Engineer: The target is L-rhamnose mutarotase from Actinomycetes: MRIALHTRVRADRVDAYEQAHREVPAELTRAIRAAGCTSWTIWRSGTELFHLLECEDYASLLAALEKLPVNMAWQARMAELLDVVHDYSDEGADAGLPVVWQL

The starting nanobody, numbered sequentially, is: QVQLVESGGGSVQPGGSLRLSCVVSGYISGIRFRGWFRQVPGKGLEWVSGIDRSDGSTYYADSVKGRFTISQDNAKNTVYLQMNSLKPEDTAMYYCAAWRRFLLGGPTKYYWGKGTQVTVSS

Structure prediction before any mutation:
């Protein structure tokens, strides 16, 4: 399944965000793949970030990562770099952007 | 608005023990997780331990496994961190945190206490 996300980096943290993603922990990358994520791309336009994920099951992906120590450390680091623009954490709410059209 | 108040910090010799407490007040729907983070001056924030209030499961950073135990008393809306076999490298400001289920790709929204100092020294 494909999931699209929109996030925003703080205006003074763009370089730090890009640098952090040059050094994503290998343990985290392995865990993401093991949880059924086959592709994850992030594009940036200014401070806006656009994600496209391909995964077997998005709810299972979240559940696999939410208690993982390396992801807890990564999420804490990202919280210092990102603005909160969407609350995707709502109970049972869709975690991605709605599809408008698909070829 | 949720508020978190830590207590129980202090000074202890290496090998000693401390028990931190965090009282959570106020209401935010769906706050499922509690945990502890720490920060050494001039360094980044480090996650230490977490508890899932929905099922009581606990999880720990590798650096503290076997030495630290997180627990909760839901009737008192309090989370605890029992810290045993303390080392000088455990010296830090300890922060209690609460959060809802994290979002992939986006920042987890944390609610923080003001911190309690733990100092481990001879």
């Amino acid at each position: 399944m494909r999931i699209a996300l929109h996030t925003r980096v703080r205006a003074d943290r763009v370089d730090a965000y890009e640098q952090a993603h040059r050094e994503v922990p290998a343990e985290l990358t392995r865990a993401i793949r093991a949880a059924g994520c086959t592709s994850w791309t992030i594009w940036r336009s200014g401070t806006e970030l656009f994600h496209l994920l391909e995964c077997e099951d998005y709810a299972s992906l979240l559940a696999a990562l939410e208690k993982l120590p390396v992801n807890m450390a990564w999420q804490a680091r990202m919280a210092e770099l990102l603005d909160v623009v969407h609350d995707y954490s709502d109970e049972g709410a869709d975690a991605g952007l709605p599809v408008v059209w698909q070829l | 608005q949720v508020q978190l108040v830590e207590s129980g910090g202090g000074s202890v010799q290496p090998g000693g023990s401390l028990r931190l407490s965090c009282v959570v007040s106020g209401y935010i729907s769906g706050i499922r997780f509690r945990g502890w983070f720490r920060q050494v001056p001039g360094k980044g924030l480090e996650w230490v331990s977490g508890i899932d209030r929905s099922d009581g499961s606990t999880y720990y950073a590798d650096s503290v496994k076997g030495r630290f135990t997180i627990s909760q008393d839901n009737a008192k809306n309090t989370v605890y961190l029992q810290m045993n076999s303390l080392k000088p490298e455990d010296t830090a400001m300890y922060y209690c945190a609460a959060w809802r289920r994290f979002l992939l790709g986006g920042p987890t929204k944390y609610y923080w206490g003001k911190g309690t100092q733990v100092t481990v020294s001879s």

Analyst: Every structure and outcome here comes from prediction, with nothing measured in a lab.

Engineer: What about tyrosine in place of binder Phe102, which rests against target Leu62, Leu65, Glu66 and Gln75?

Analyst: Predicted affinity is about level, so the parent stays. Tyrosine keeps only Gln75, and the contacts don't explain why that costs so little.

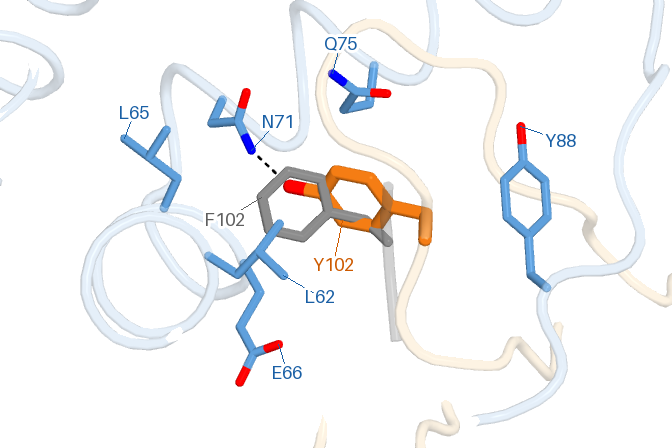
Tyrosine in place of Phe102 near target Leu62 and Gln75, with the old side chain gray, the new orange and the target blue. In every panel, a dashed line is a polar contact in that particular model; the discussion ignores those that don't recur across predictions.

Engineer: Lysine in place of Arg32, and tyrosine in place of Arg34? Arg32 pairs with target Glu66 near Lys67; Arg34 has no steady partner.

Analyst: This variant ranks worse, with no reliable pose. Lysine may reproduce arginine's salt bridge poorly, but neither swap is isolated.

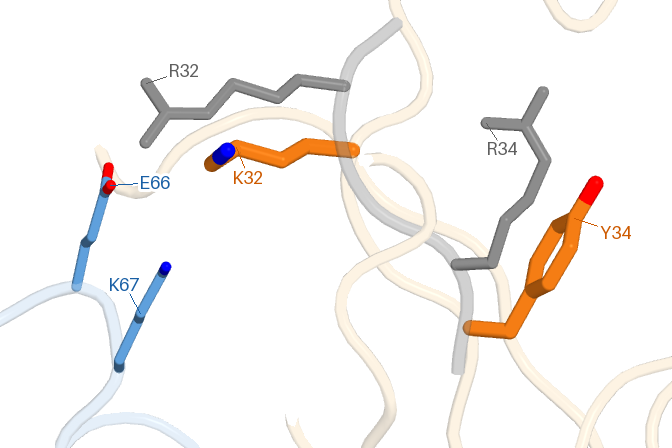
Lysine and tyrosine in place of Arg32 and Arg34, with target Glu66 and Lys67.

Engineer: Leucine in place of Arg100, which pairs with target Asp87, and glutamate in place of Thr108, which hydrogen-bonds to target Gln75?

Analyst: Predicted affinity is far lower, and the pose is uncertain. Making the loop more negative may suit this acidic surface poorly.

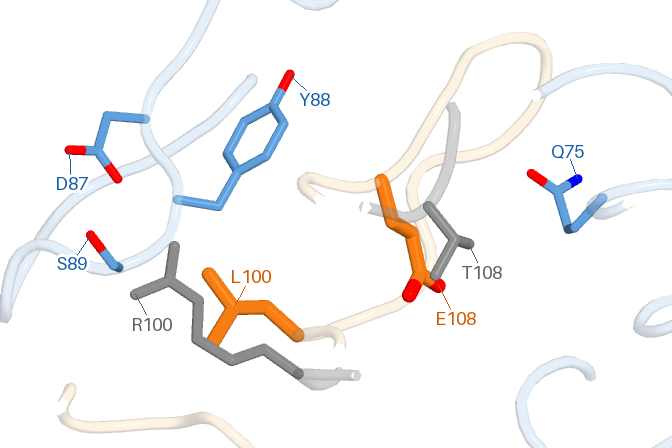
Leucine and glutamate in place of Arg100 and Thr108, with target Gln75 and Asp87.

Engineer: Asparagine, tyrosine and serine in place of Asp55, Leu103 and Tyr110, which contact target Lys67, Tyr88 and Ala79 respectively?

Analyst: It ranks about the same, and the parent stays. Only the serine makes steady contacts, at target Arg2 and Ala4. The pose differs, perhaps offsetting the losses.

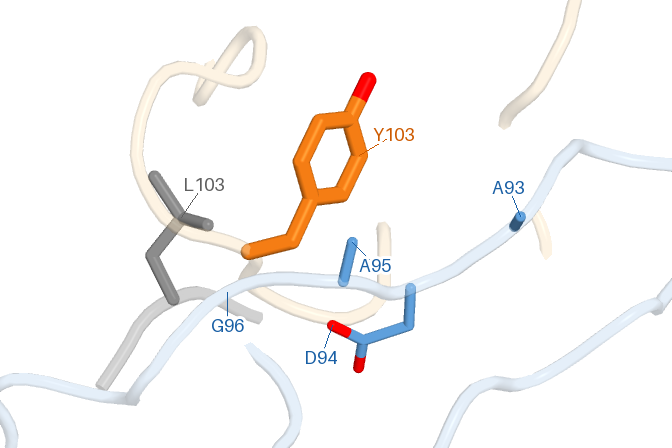
Tyrosine in place of Leu103 near target Asp94 and Ala95, with the old binder overlaid on the new pose.

Engineer: Asparagine in place of Lys109, which has no steady contact?

Analyst: Predicted affinity is higher, making this the parent. Asn109 settles against target Val84, where a shorter, neutral side chain probably fits more easily.

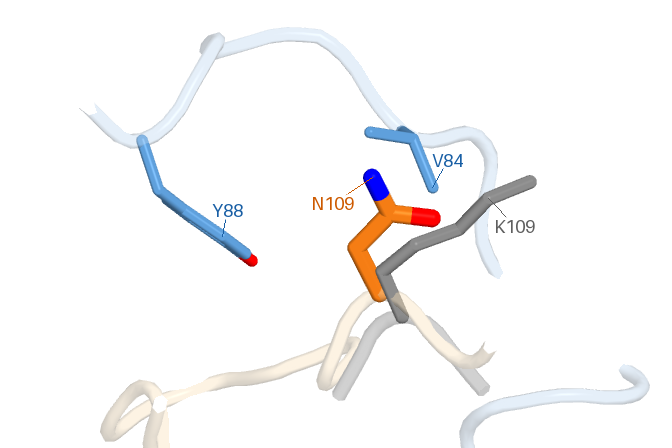
Asparagine in place of Lys109, with target Val84 and Tyr88.

Engineer: Glutamate in place of Asp52, and histidine in place of Gly106? Asp52 pairs with target Lys67; Gly106 grazes target Thr7, Gln75 and Leu82.

Analyst: That ranks far worse. Glutamate keeps the salt bridge and histidine reaches target Leu5, Tyr88 and Ala95, but binder Ser57 and Trp99 lose contacts. The added bulk may unsettle the wider fit.

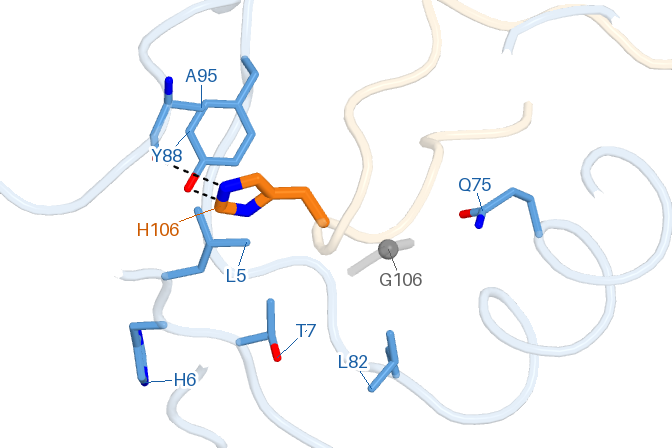
Histidine in place of Gly106, with target Leu5, Tyr88 and Ala95.

Engineer: Tyrosine, alanine and isoleucine in place of Arg32, Leu103 and Leu104? These meet target Glu66, Tyr88 and a hydrophobic patch around Trp40, respectively.

Analyst: Predicted affinity is much lower. Alanine and isoleucine keep most partners, but Tyr32 has none, so the lost salt bridge may contribute.

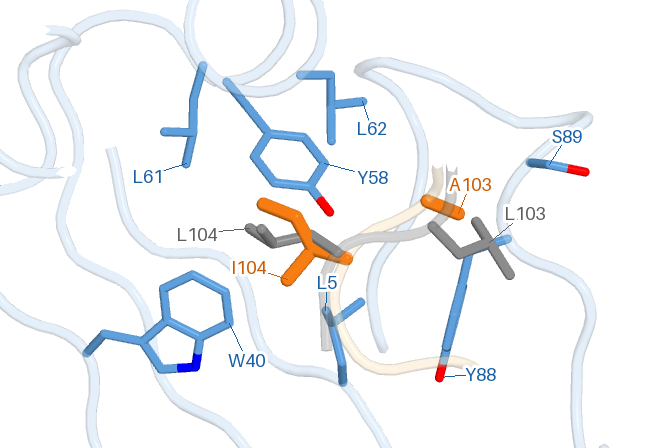
Alanine and isoleucine in place of Leu103 and Leu104, with target Trp40 and Tyr88.

Engineer: Serine, lysine and threonine in place of Gly30, Arg32 and Leu103? Glycine has no steady partner; the others meet target Glu66 and Tyr88.

Analyst: The variant ranks far worse. Serine brushes target Glu91, threonine keeps Tyr88, and lysine touches Glu66 without a salt bridge. That again suggests Arg32 matters, without isolating it.

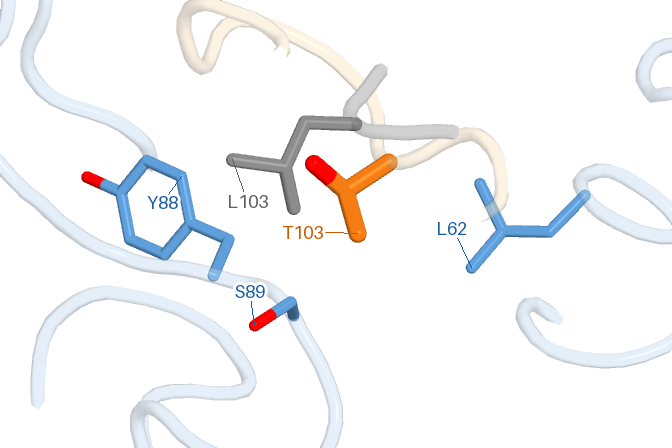
Threonine in place of Leu103, with target Leu62 and Tyr88.

Engineer: Tryptophan, proline and leucine in place of Tyr59, Leu104 and Pro107? On the target, the first touches Lys67 and Met72, the second the Trp40 patch, the third Ala79 and Leu82 through Val84.

Analyst: It ranks better and becomes the parent. Trp59 keeps both partners, Pro104 retains target Leu5, Trp40 and Leu62, and Leu107 lies against target Gln75, Ala76 and Ala79. Binder Gly106 gains a backbone hydrogen bond to Gln75. Moving the proline may reshape the loop, though no swap earns sole credit.

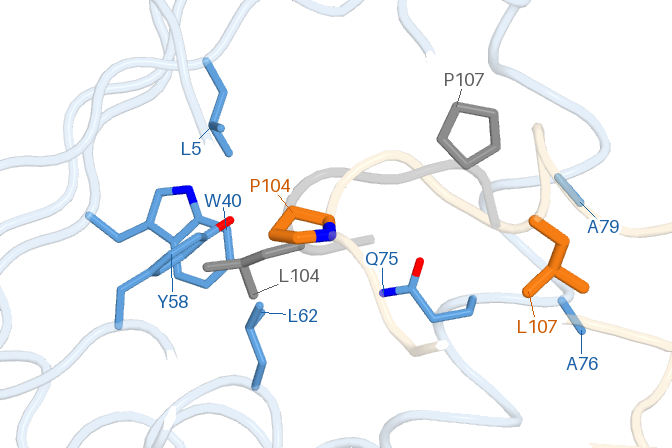
Proline and leucine in place of Leu104 and Pro107, with target Trp40, Gln75 and Ala79.

Engineer: Tyrosine in place of Arg100, now just grazing target Ser89?

Analyst: Predicted affinity is lower. Tyrosine leans on Ser89, but binder Leu107 leaves target Gln75 and Ala76. A positive charge probably suits the acidic loop around Ser89 better.

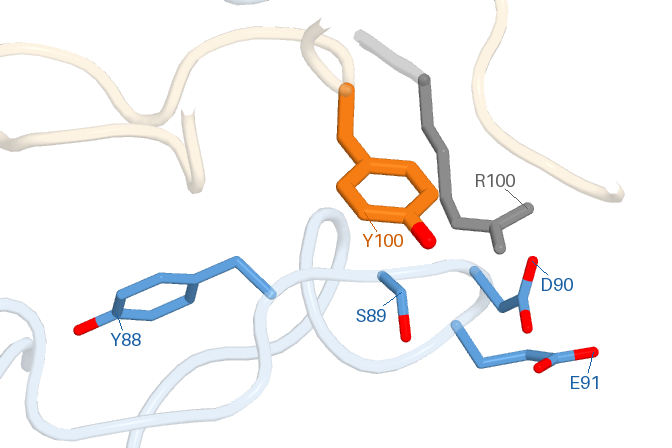
Tyrosine in place of Arg100, with target Ser89 and Asp90.

Engineer: On this parent, tyrosine in place of Phe102, which touches target Leu62, Leu65, Glu66, Asn71 and Gln75?

Analyst: Here it ranks far worse. The pose shifts, tyrosine keeps only Gln75, and binder Pro104 loses target Leu5 and Leu62. Since this swap was neutral earlier, tolerance for the hydroxyl seems to depend on the surrounding loop.

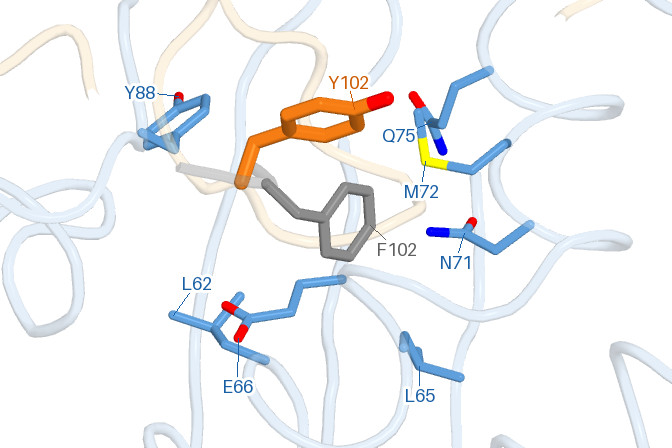
Tyrosine in place of Phe102, with target Leu62, Leu65 and Gln75.

Engineer: Methionine, leucine and tyrosine in place of Phe102, Pro104 and Leu107, which sit by target Leu65, Trp40 and Ala76 respectively?

Analyst: It ranks worse. Methionine meets target Met72 and Gln75, leucine stays by Trp40, and tyrosine moves to target Thr7, His51 and Leu82. Losing phenylalanine's packing may outweigh the new contacts.

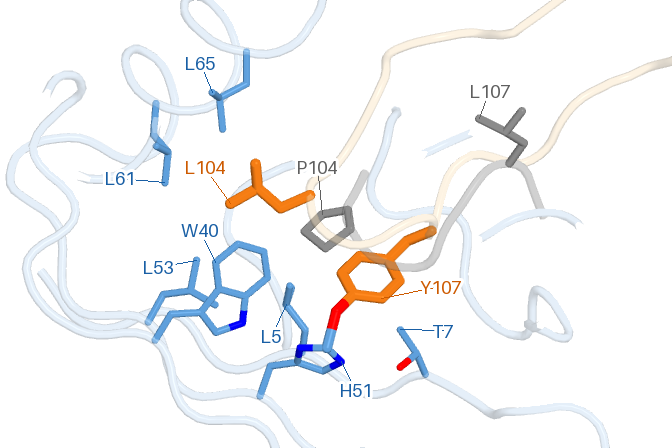
Leucine and tyrosine in place of Pro104 and Leu107 near target Trp40 and His51, with the old binder overlaid.

Engineer: Just leucine in place of Phe102, which spans target Leu62, Leu65, Glu66, Asn71 and Gln75?

Analyst: Predicted affinity comes out lower. Leucine gains target Met72 but loses Leu62 and Leu65, suggesting that shape matters beyond hydrophobicity.

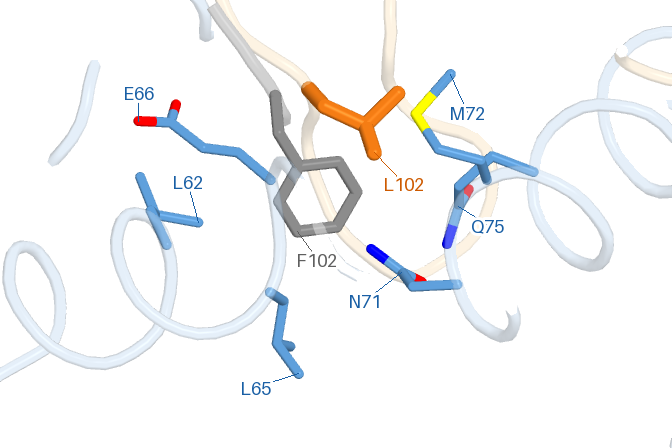
Leucine in place of Phe102, with target Leu62, Leu65 and Met72.

Engineer: Tyrosine, threonine and methionine in place of Phe102, Pro104 and Gly106? The first two share target Leu62; glycine's backbone bonds to target Gln75.

Analyst: This ranks far worse. In a shifted pose, tyrosine moves to target Tyr88 and Ser89, threonine hardly engages, and methionine meets target Trp40 and Trp74. The loop probably cannot keep its seating.

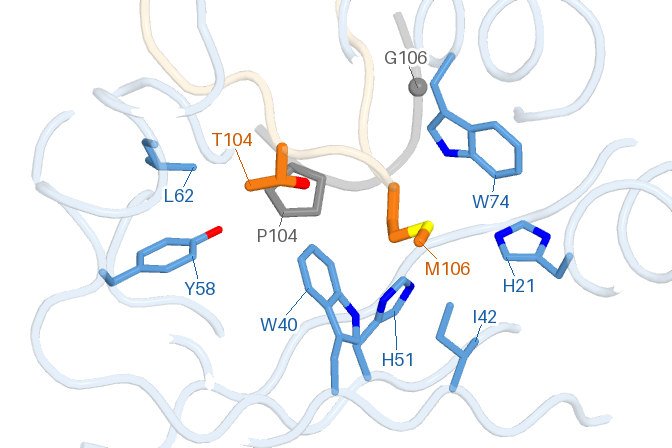
Threonine and methionine in place of Pro104 and Gly106 near target Trp40 and Trp74, with the old binder overlaid.

Engineer: Tyrosine, aspartate and phenylalanine in place of Arg101, Phe102 and Tyr110? Arg101 skims target Ser89 and Asp90, Phe102 sits by target Leu65, and Tyr110 brushes target Met72.

Analyst: The variant has lower predicted affinity. Tyr101 takes over phenylalanine's site, Asp102 makes a backbone hydrogen bond to target Tyr58, and Phe110 meets target Gln75 and Ala79. Aspartate's charge likely suits the leucine-lined site poorly.

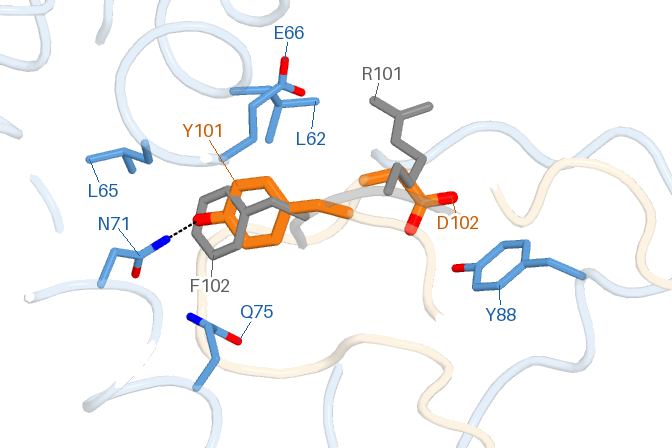
Tyrosine and aspartate in place of Arg101 and Phe102 near target Leu62 and Leu65, with the old binder overlaid.

Engineer: Tyrosine in place of both Arg34, which lacks a steady partner, and Asn109, now touching target Asp87?

Analyst: Predicted affinity is higher, and this becomes the parent. Tyr109 lies along target Val84 through Asp87, and binder Arg100 pairs with Asp87 again; Tyr34 has no steady contact. The broader packing may help, but the swaps aren't separated.

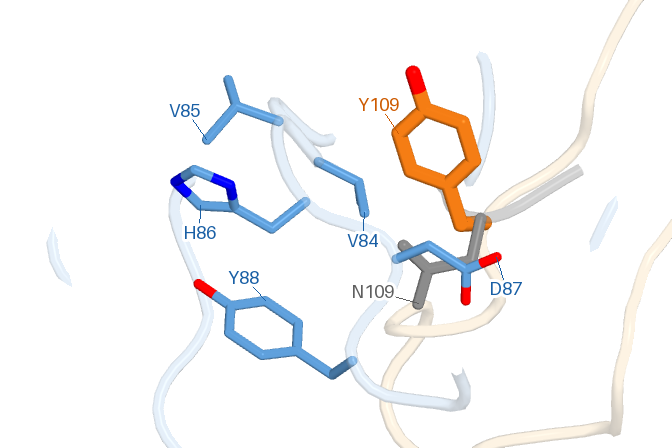
Tyrosine in place of Asn109, with target Val84 through Tyr88.

Engineer: Alanine in place of Phe102, still against target Leu62 and Leu65, and leucine in place of Gly105, which grazes target Thr7, Trp40, His51 and Leu82?

Analyst: It ranks worse. Alanine retains only target Glu66. Leucine reaches target Ile32, Trp40 and Trp74, apparently without making up for the missing ring.

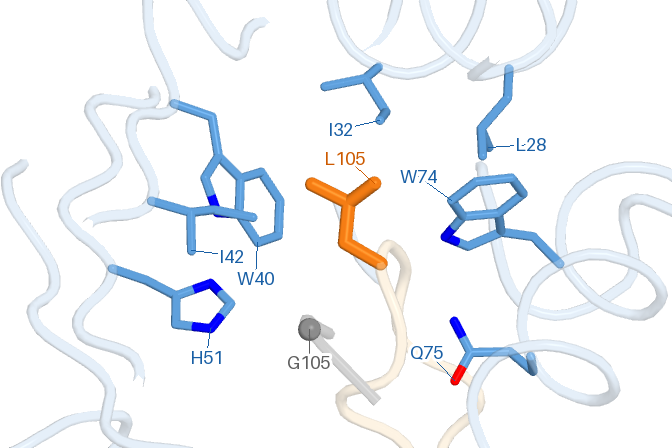
Leucine in place of Gly105, with target Ile32, Trp40 and Trp74.

Engineer: Which design is best overall?

Analyst: The one carrying Tyr34, Trp59, Pro104, Leu107 and Tyr109, which ranks far better than the start and has a confidently predicted interface: QVQLVESGGGSVQPGGSLRLSCVVSGYISGIRFYGWFRQVPGKGLEWVSGIDRSDGSTWYADSVKGRFTISQDNAKNTVYLQMNSLKPEDTAMYYCAAWRRFLPGGLTYYYWGKGTQVTVSS

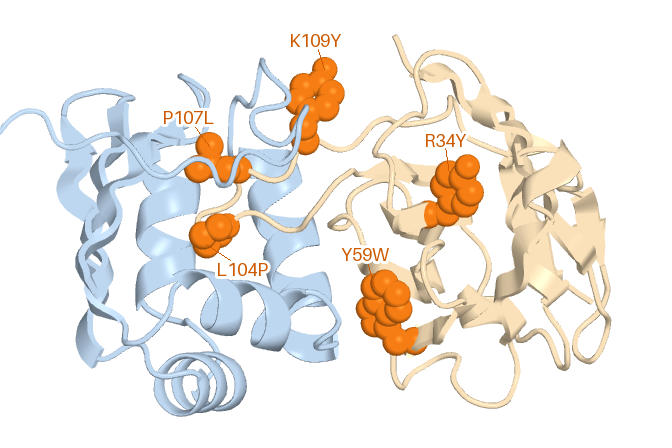
The final complex, with the target pale blue, the binder pale orange and changed side chains as orange spheres.

Engineer: What does this target want from a binder?

Analyst: The predictions favor a hydrophobic tip on the CDR3 loop: Phe102 against target Leu62 and Leu65, Pro104 by target Trp40, and Leu103 and Leu107 on target Tyr88. Aromatic rings extend the interface, with Tyr109 along target Val84 through Asp87, and Trp47, Trp59 and Trp99 around target Met72.

They also favor complementary charges: Arg32 for target Glu66, Asp52 and Asp55 for target Lys67, and Arg100 for target Asp87 and Asp90. They argue against replacing binder Phe102 or Arg100 and, on the weaker evidence of combined swaps, against replacing Arg32 or adding bulk at Gly105 and Gly106.